# Nanobody variants against a TusA family sulfurtransferase

The target is a sulfurtransferase TusA family protein from an Anaerolineae bacterium.

Target sequence: MERKTQVETEASQSVFGANVFCDVGGKCCADGPIEEISALMRNLEPGQTLEVRATHVSVMADLGPWTRLTGNEIVQHENDRYLLRRGG

Starting nanobody, numbered sequentially along the chain: QVQLQESGGGLVMTGGSLRLSCAVSGRISSDSQIAWFRQAPGKEREFVSGMFWGKSIIYSADSVKDRFTISRDKTKNTVYLQMNSLKPEDTAVYYCAANRGGGNTVKRYEKDYDYWGQGTQVTVSS

Predicted starting complex, target first:
Amino acid sequence: MERKTQVETEASQSVFGANVFCDVGGKCCADGPIEEISALMRNLEPGQTLEVRATHVSVMADLGPWTRLTGNEIVQHENDRYLLRRGG
Amino acid sequence: QVQLQESGGGLVMTGGSLRLSCAVSGRISSDSQIAWFRQAPGKEREFVSGMFWGKSIIYSADSVKDRFTISRDKTKNTVYLQMNSLKPEDTAVYYCAANRGGGNTVKRYEKDYDYWGQGTQVTVSS
């Protein structure tokens, strides 16, 4: 096991092949991840996709309702990753 | 202030892979964006893929989002473009570019970038 020194790789990559990938990590909703996600979604064209990695329970709970209220769509969800599609 | 140097270009067969490197020197802030652009002969320079230096936000053009992966190694101050499943239409000079940042708005146009490398040629043969 000698490859542990790959520590320098910083950004996680999209696993769904999204146009934009954003890792909000463990931020809770009070830290502003929904606002960050909203800004990224507005920057997409209809039909384009945003993949979000989120591990905090408040963000996980809020993404569904937020997506429905804003006219966007969760296309796929696995573990801590959500594939969102810009509605339009 | 910021200097960029690309490497890793070359000749590759259709279906093959290449990894481009962009060495970044100078002062770069967490909200600066680093992006790859490309220019085929007789065409305008077009956006390929980009990322924020200090934020976990990555973005790619539709034509490459399933095949190209951008990443960064902070300890080497280097940004990479892993290009898989290469096609003849990917043939171009690839440029690394950087801006000064200033928000969360993803920047996809040549005019949004202040610093440019000299380019590295990628040629995909059929």
């Amino acid at each position: 096991m000698e490859r542990k020194t790959q520590v320098e790789t910083e950004a996680s990559q999209s696993v769904f092949g999204a146009n934009v990938f954003c890792d909000v990590g463990g931020k809770c909703c009070a830290d502003g991840p929904i606002e960050e996600i909203s800004a990224l979604m507005r920057n997409l064209e209809p039909g384009q996709t945003l993949e979000v990695r989120a591990t905090h329970v408040s963000v996980m709970a809020d993404l569904g309702p937020w997506t429905r209220l804003t006219g966007n769509e969760i296309v796929q969800h696995e573990n801590d990753r959500y594939l969102l599609r810009r509605g339009g | 202030q910021v200097q960029l140097q690309e490497s890793g270009g070359g000749l590759v067969m259709t279906g093959g892979s290449l990894r481009l490197s962009c060495a970044v020197s100078g002062r770069i802030s967490s909200d600066s964006q680093i992006a790859w652009f490309r220019q085929a002969p007789g065409k305008e320079r077009e956006f390929v893929s980009g990322m924020f230096w200090g934020k976990s936000i990555i973005y790619s053009a539709d034509s490459v989002k399933d095949r190209f992966t951008i990443s960064r190694d902070k300890t080497k101050n280097t940004v990479y473009l892993q290009m898989n499943s290469l096609k003849p239409e990917d043939t171009a000079v690839y440029y690394c570019a950087a801006n000064r940042g200033g928000g969360n708005t993803v920047k996809r146009y040549e005019k949004d970038y202040d610093y440019w490398g000299q380019g590295t040629q990628v040629t995909v043969s059929s």

All structures and outcomes here reflect how a prediction model sees the interface, and none is a laboratory measurement.

## CDR2 and CDR3 around target Val20 and Leu40

With Y59W/V106L in place, the target is predicted to be engaged better than by the starting nanobody. In CDR2, Trp59 rests against target Val20, as tyrosine did. In CDR3, Leu106 keeps valine's backbone hydrogen bond to target Asn43 and now also lies against target Val20, Leu40 and Asn43. Binder Asn104 gains a backbone hydrogen bond to target Asn43. Leucine's longer reach plausibly buries more nonpolar surface, although neither change is isolated. This becomes the working design.

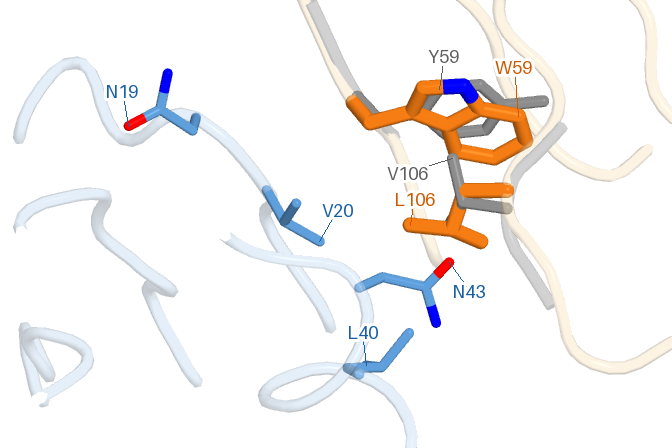
Y59W/V106L near target Val20, Leu40 and Asn43, with old side chains gray, new ones orange and target residues blue. Dashes in these pictures mark polar contacts in a single prediction; the text goes by what most predictions agree on, which may be fewer bonds.

The I57F/L106T variant, built from the working design, is computed to be a much weaker binder. In CDR2, Ile57 had nestled against target Cys22 and Leu40, the latter shared with binder Leu106. With both nonpolar contacts altered, the model cannot place the nanobody reliably, and the pair is dropped.

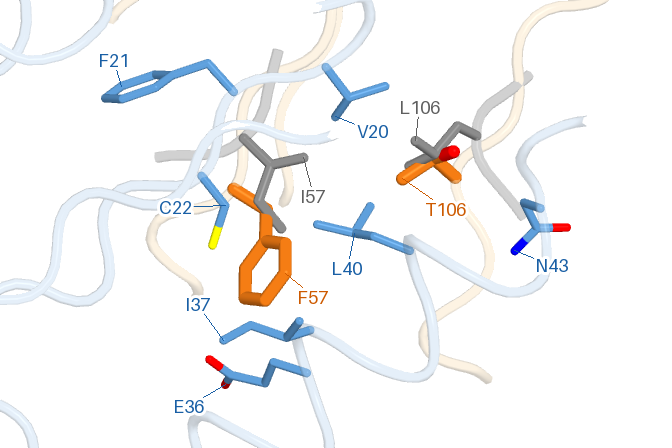
I57F/L106T near target Val20, Cys22, Leu40 and Asn43.

Once W59H is introduced, the predicted interaction weakens. His59 still meets target Val20, but binder Asn104 loses its bond to target Asn43. A smaller, more polar ring probably covers valine less well, and Trp59 stays.

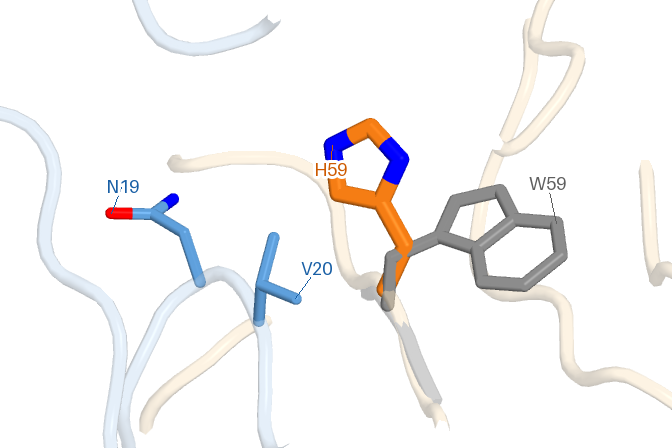
W59H beside target Asn19 and Val20.

When I57F/L106V is modeled, the complex is greatly destabilized. No dependable binding geometry emerges, so the fate of the contacts made by binder Ile57 and Leu106 is unknown. Both designs with Phe57 fare alike, which casts suspicion on that ring, and this pair is also discarded.

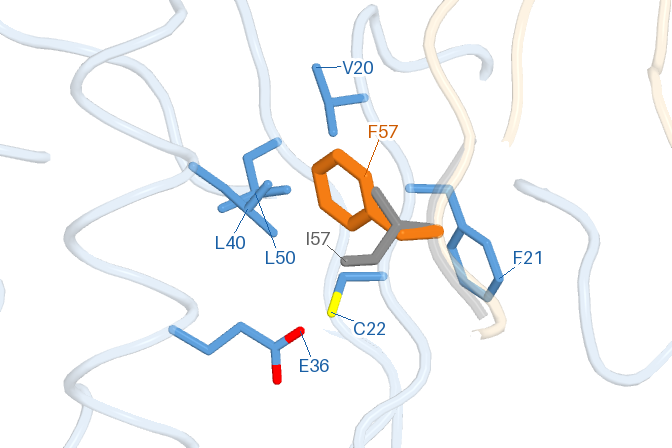
I57F, overlaid on the earlier design's pose, near target Cys22 and Leu40.

With I57L/R108S, the nanobody is expected to bind less avidly. Leucine moves the branch point of the side chain facing target Cys22 and Leu40, while serine replaces a CDR3 arginine that only grazed target Val20 and Asn43. The docking is too uncertain to separate their effects, and neither is kept.

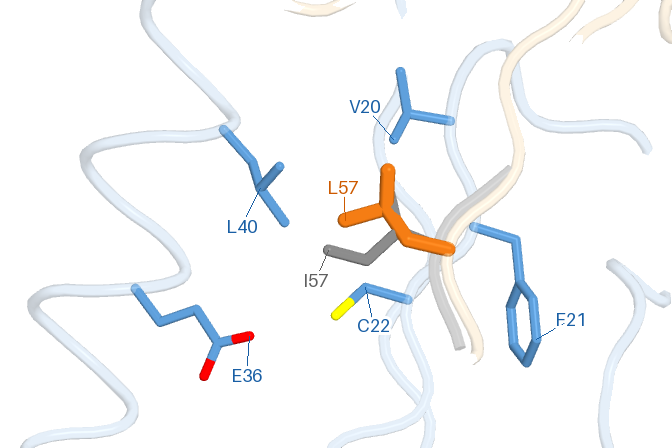
I57L near target Val20, Cys22 and Leu40.

Predicted engagement by the I57P variant persists essentially unchanged. Pro57 still contacts target Cys22 and Leu40, but the nanobody shifts. Binder Ser56 trades its backbone-to-backbone bond with target Asp23 for a side-chain bond to that backbone, and binder Asn104 releases target Asn43. Binder Asp62 and Arg108 gain hydrogen bonds to target Gln48 and the Asn43 backbone, respectively. Gains and losses appear to balance, and Ile57 remains.

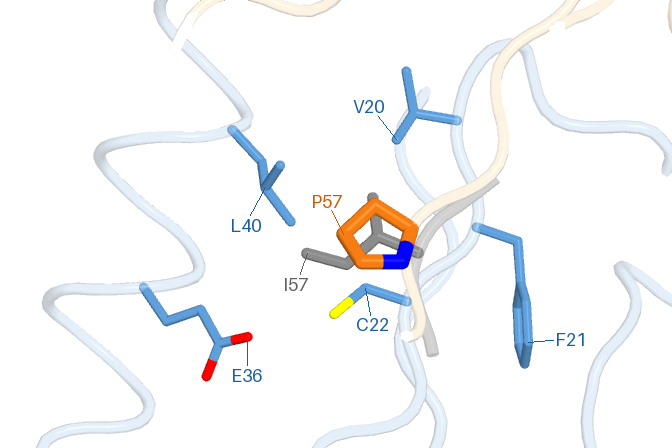
I57P near target Phe21, Cys22 and Leu40.

With I57F alone, the target is predicted to be engaged far worse than by the working design. The model again finds no trustworthy arrangement, so this change suffices for a large loss and is not adopted. The space by target Cys22 and Leu40 seems to admit a compact aliphatic side chain but not a phenyl ring.

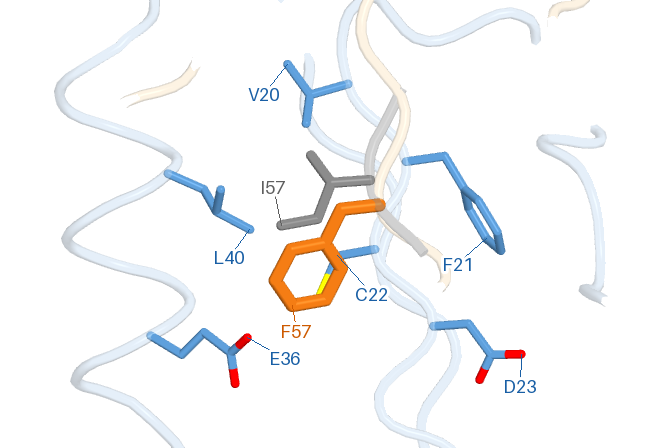
I57F near target Cys22, Glu36 and Leu40.

## CDR3 beside target Asn43

The L106T/R108Y variant is modeled as a weaker binder than the working design. Thr106 keeps the backbone bond to target Asn43 and adds a side-chain bond, but gives up leucine's packing against target Val20, Leu40 and Asn43. Tyr108 remains as peripheral as arginine, and binder Asn104 loses its bond to target Asn43. The added polar contact may not repay the lost nonpolar burial. The pair is set aside.

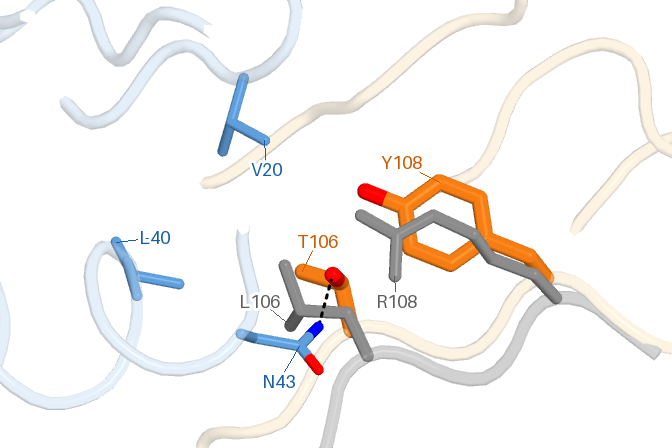
L106T/R108Y near target Val20, Leu40 and Asn43.

Once T105L/R108M is introduced, the computed interaction stays about the same. Leu105 only brushes target Asn43, as threonine did, and Met108 keeps a faint contact there while losing arginine's with target Val20. Both side chains seem too marginal for added hydrophobicity to help, and neither is retained.

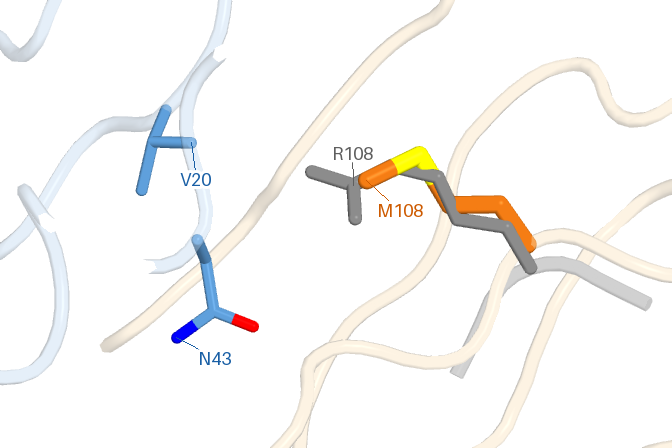
R108M near target Val20 and Asn43.

When T105S is modeled, the complex is essentially unaffected. Serine skims target Asn43 just as threonine does, suggesting that the missing methyl group contributes little. Thr105 stays.

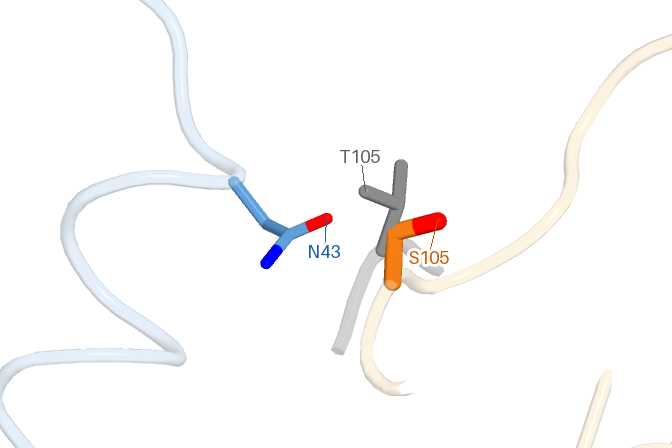
T105S beside target Asn43.

## CDR2 along the target strand, with neighboring CDR3 positions

With I58T, the nanobody is expected to bind more avidly. In CDR2, Thr58 preserves the backbone pairing with target Phe21 but loses isoleucine's side-chain contact with it, and binder Asn104 loses its bond to target Asn43. The contacts do not explain the gain. This variant becomes the working design.

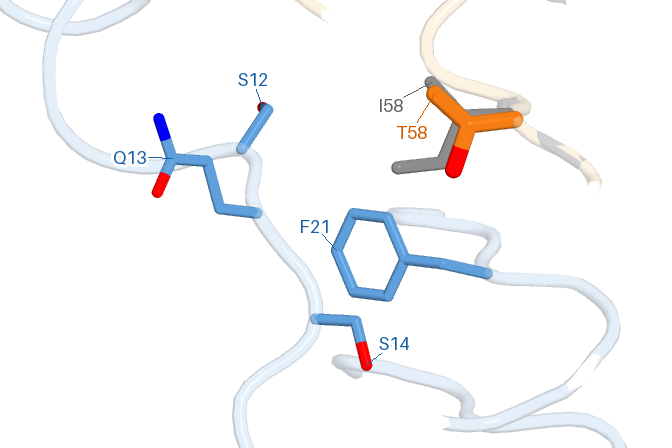
I58T near target Gln13, Ser14 and Phe21.

Predicted engagement by the I57L/R108H variant wanes sharply. Leu57 still reaches target Cys22 and Leu40, while His108 makes no lasting contact where arginine lightly touched the target. So small a difference hardly accounts for the loss. Leu57 has now appeared in two weaker designs, though never alone, and the pair is dropped.

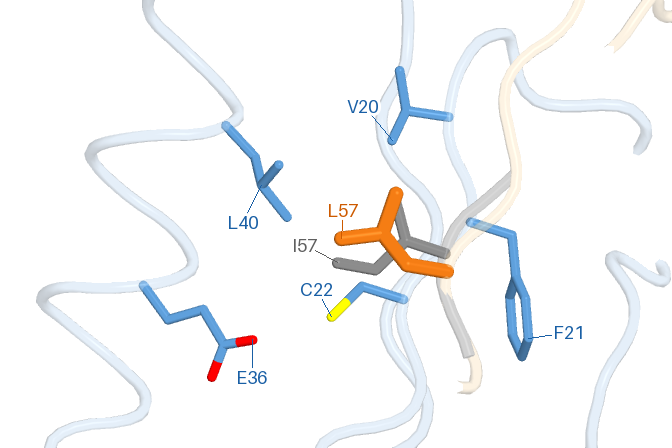
I57L near target Phe21, Cys22 and Leu40.

With R108W in place, the target is predicted to be engaged worse than by the working design. The indole skirts target Asn19 as well as Val20 and Asn43 without settling against any of them. It may add bulk at the rim with little burial in return, and Arg108 remains.

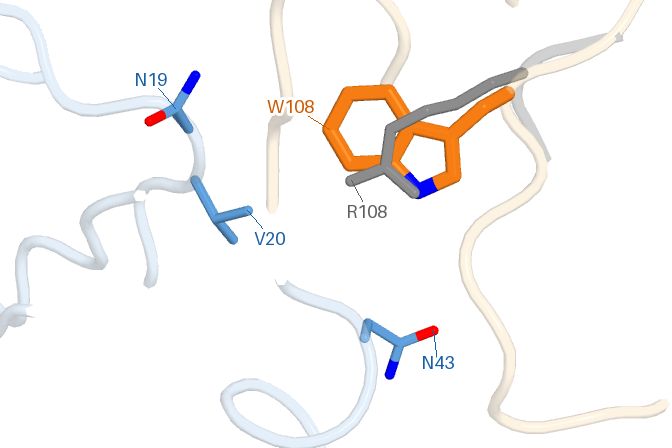
R108W near target Asn19, Val20 and Asn43.

The S56T/L106V variant is computed to be a far weaker binder. Ser56 in CDR2 had lain against target Asp23 and paired with its backbone, while binder Leu106 covered target Val20 and Leu40. Branching at the first site or shortening at the second could be responsible, but the modeled placement is too unreliable to tell. Neither is kept.

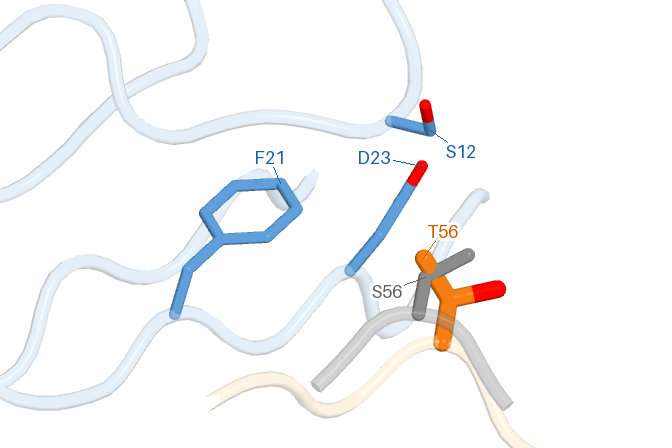
S56T near target Ser12, Phe21 and Asp23.

Once S56G is introduced, the predicted interaction weakens. Gly56 maintains the backbone bond with target Asp23 but has no side chain to set against it. That loss, perhaps with greater backbone flexibility, may explain the result, and Ser56 stays.

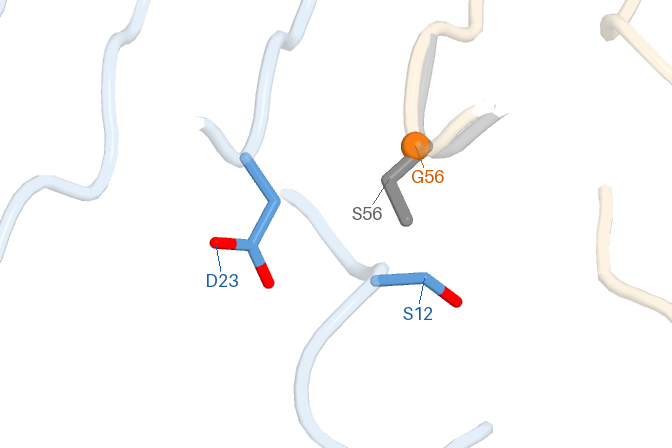
S56G near target Ser12 and Asp23.

When T58D is modeled, the complex is strongly destabilized. Asp58 keeps the backbone pairing and gains side-chain contact with target Phe21, but the nanobody shifts. A carboxylate is probably costly to desolvate beside an aromatic ring, and the change is not retained.

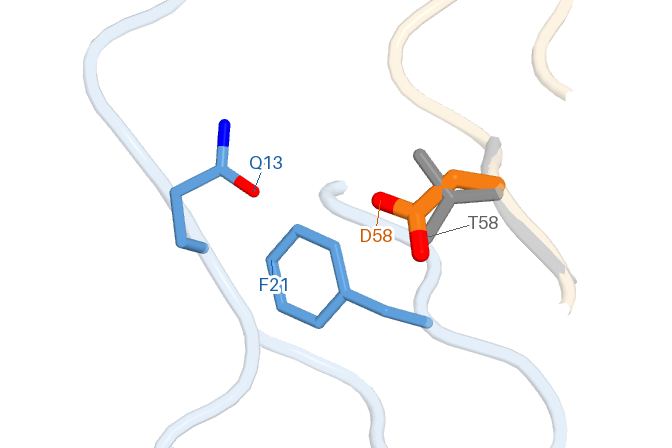
T58D beside target Gln13 and Phe21.

## Both loops across the target strand and helix

With T58Y/N104Y, the nanobody is expected to bind much more avidly. Tyr58 keeps the backbone pairing with target Phe21, lies against that residue and hydrogen-bonds to the backbone of target Ser14. In CDR3, Asn104 had only grazed target Asn43, whereas Tyr104 spreads over Glu36, Ala39 and Leu40 of the target helix, bonding to Glu36 and, through its own backbone, to Asn43. Each tyrosine offers both a ring for burial and a hydroxyl for bonding, though their shares of the gain are unresolved. This becomes the working design.

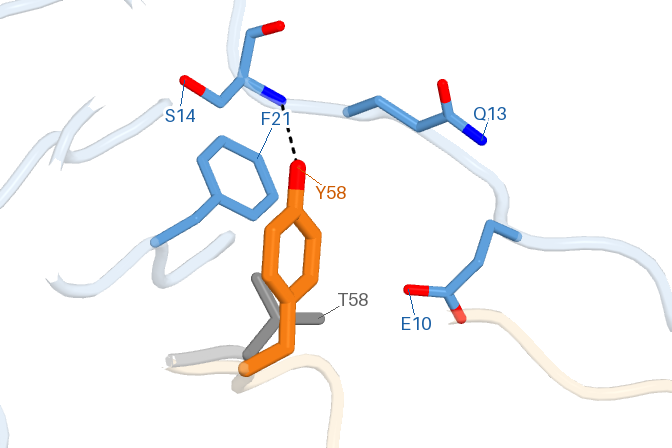
T58Y near target Gln13, Ser14 and Phe21.

Predicted engagement by the I57V/Y104N variant wanes. Val57 preserves the contacts with target Cys22 and Leu40, but Asn104 surrenders tyrosine's hydrogen bonds and helix coverage, leaving a slight touch on target Asn43. This suggests that Tyr104 matters, although the shorter valine may also contribute. Both changes are discarded.

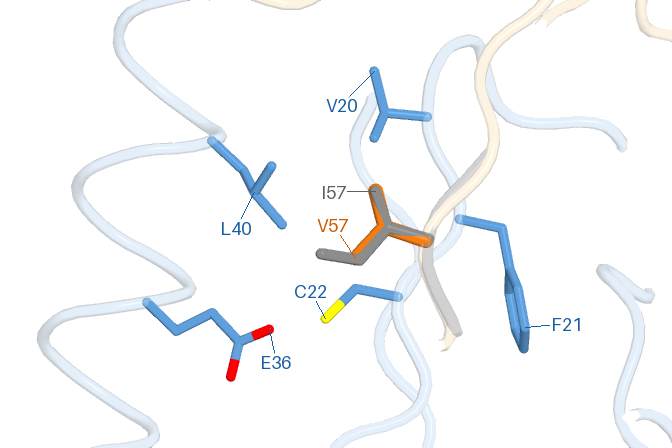
I57V near target Val20, Cys22 and Leu40.

With S56A/L106V in place, the target is predicted to be engaged worse than by the working design. Ala56 reproduces serine's contacts with target Asp23, while Val106 lets go of target Leu40 and Asn43 and scarcely reaches Val20. Binder Tyr58 exchanges its bond to target Ser14 for contact with Ser12, binder Thr69 leaves target Gln13, and binder Thr105 gains a bond to target Asn43. Losing leucine's reach is the likelier cause, though it is not isolated, and the pair is dropped.

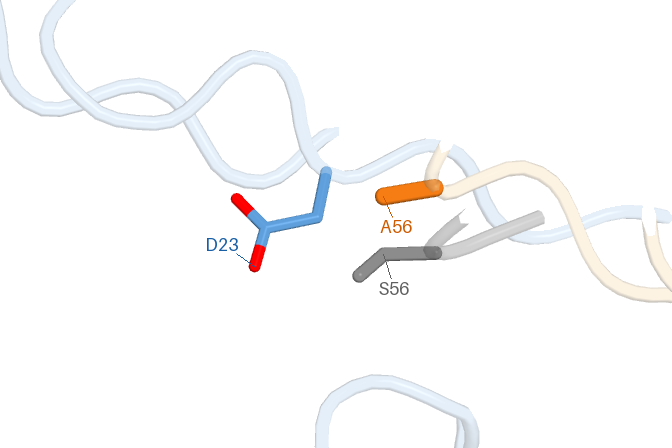
S56A beside target Asp23.

## What the predictions favor

The best design overall carries I58Y/Y59W/N104Y/V106L. It is predicted to bind far better than the starting nanobody, with a confidently modeled interface.

Final sequence: QVQLQESGGGLVMTGGSLRLSCAVSGRISSDSQIAWFRQAPGKEREFVSGMFWGKSIYWSADSVKDRFTISRDKTKNTVYLQMNSLKPEDTAVYYCAANRGGGYTLKRYEKDYDYWGQGTQVTVSS

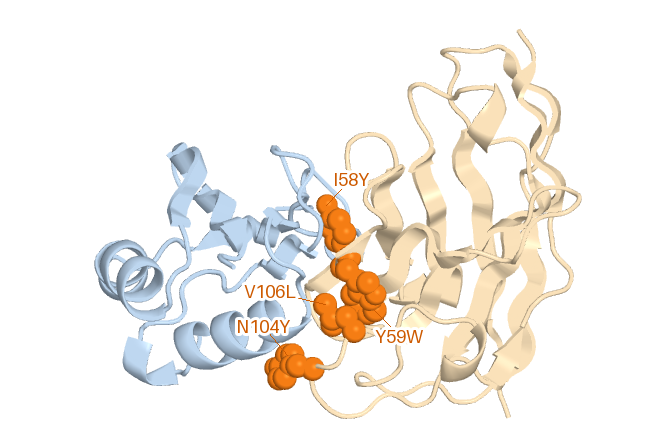
The final complex, with the target pale blue, the binder pale orange and side chains that differ from the start as orange spheres.

The predictions favor a binder that pairs its backbone with target Asn19, Phe21 and Asp23, through Ser60, Tyr58 and Ser56, while covering the neighboring nonpolar surface. Framework residues Asp62, Lys65 and Thr69, never varied, add contacts with the target loop at Gln13, Gly17 and Asn19.

In CDR2, the preference is for a small side chain such as serine at 56, a compact aliphatic one such as isoleucine at 57, an uncharged hydroxyl-bearing one at 58, and a large aromatic one at 59 over target Val20. In CDR3, it is for tyrosine at 104 along the target helix and leucine at 106, spanning target Val20, Leu40 and Asn43. Binder position 105 is tolerant, and no replacement tried at 108 improves the prediction.

The changes to avoid are Gly56, Phe57, Asp58, His59 and Trp108, each unfavorable on its own. Leu57 and a return to shorter side chains at 104 or 106 also accompany weaker predicted binding, though only alongside other changes.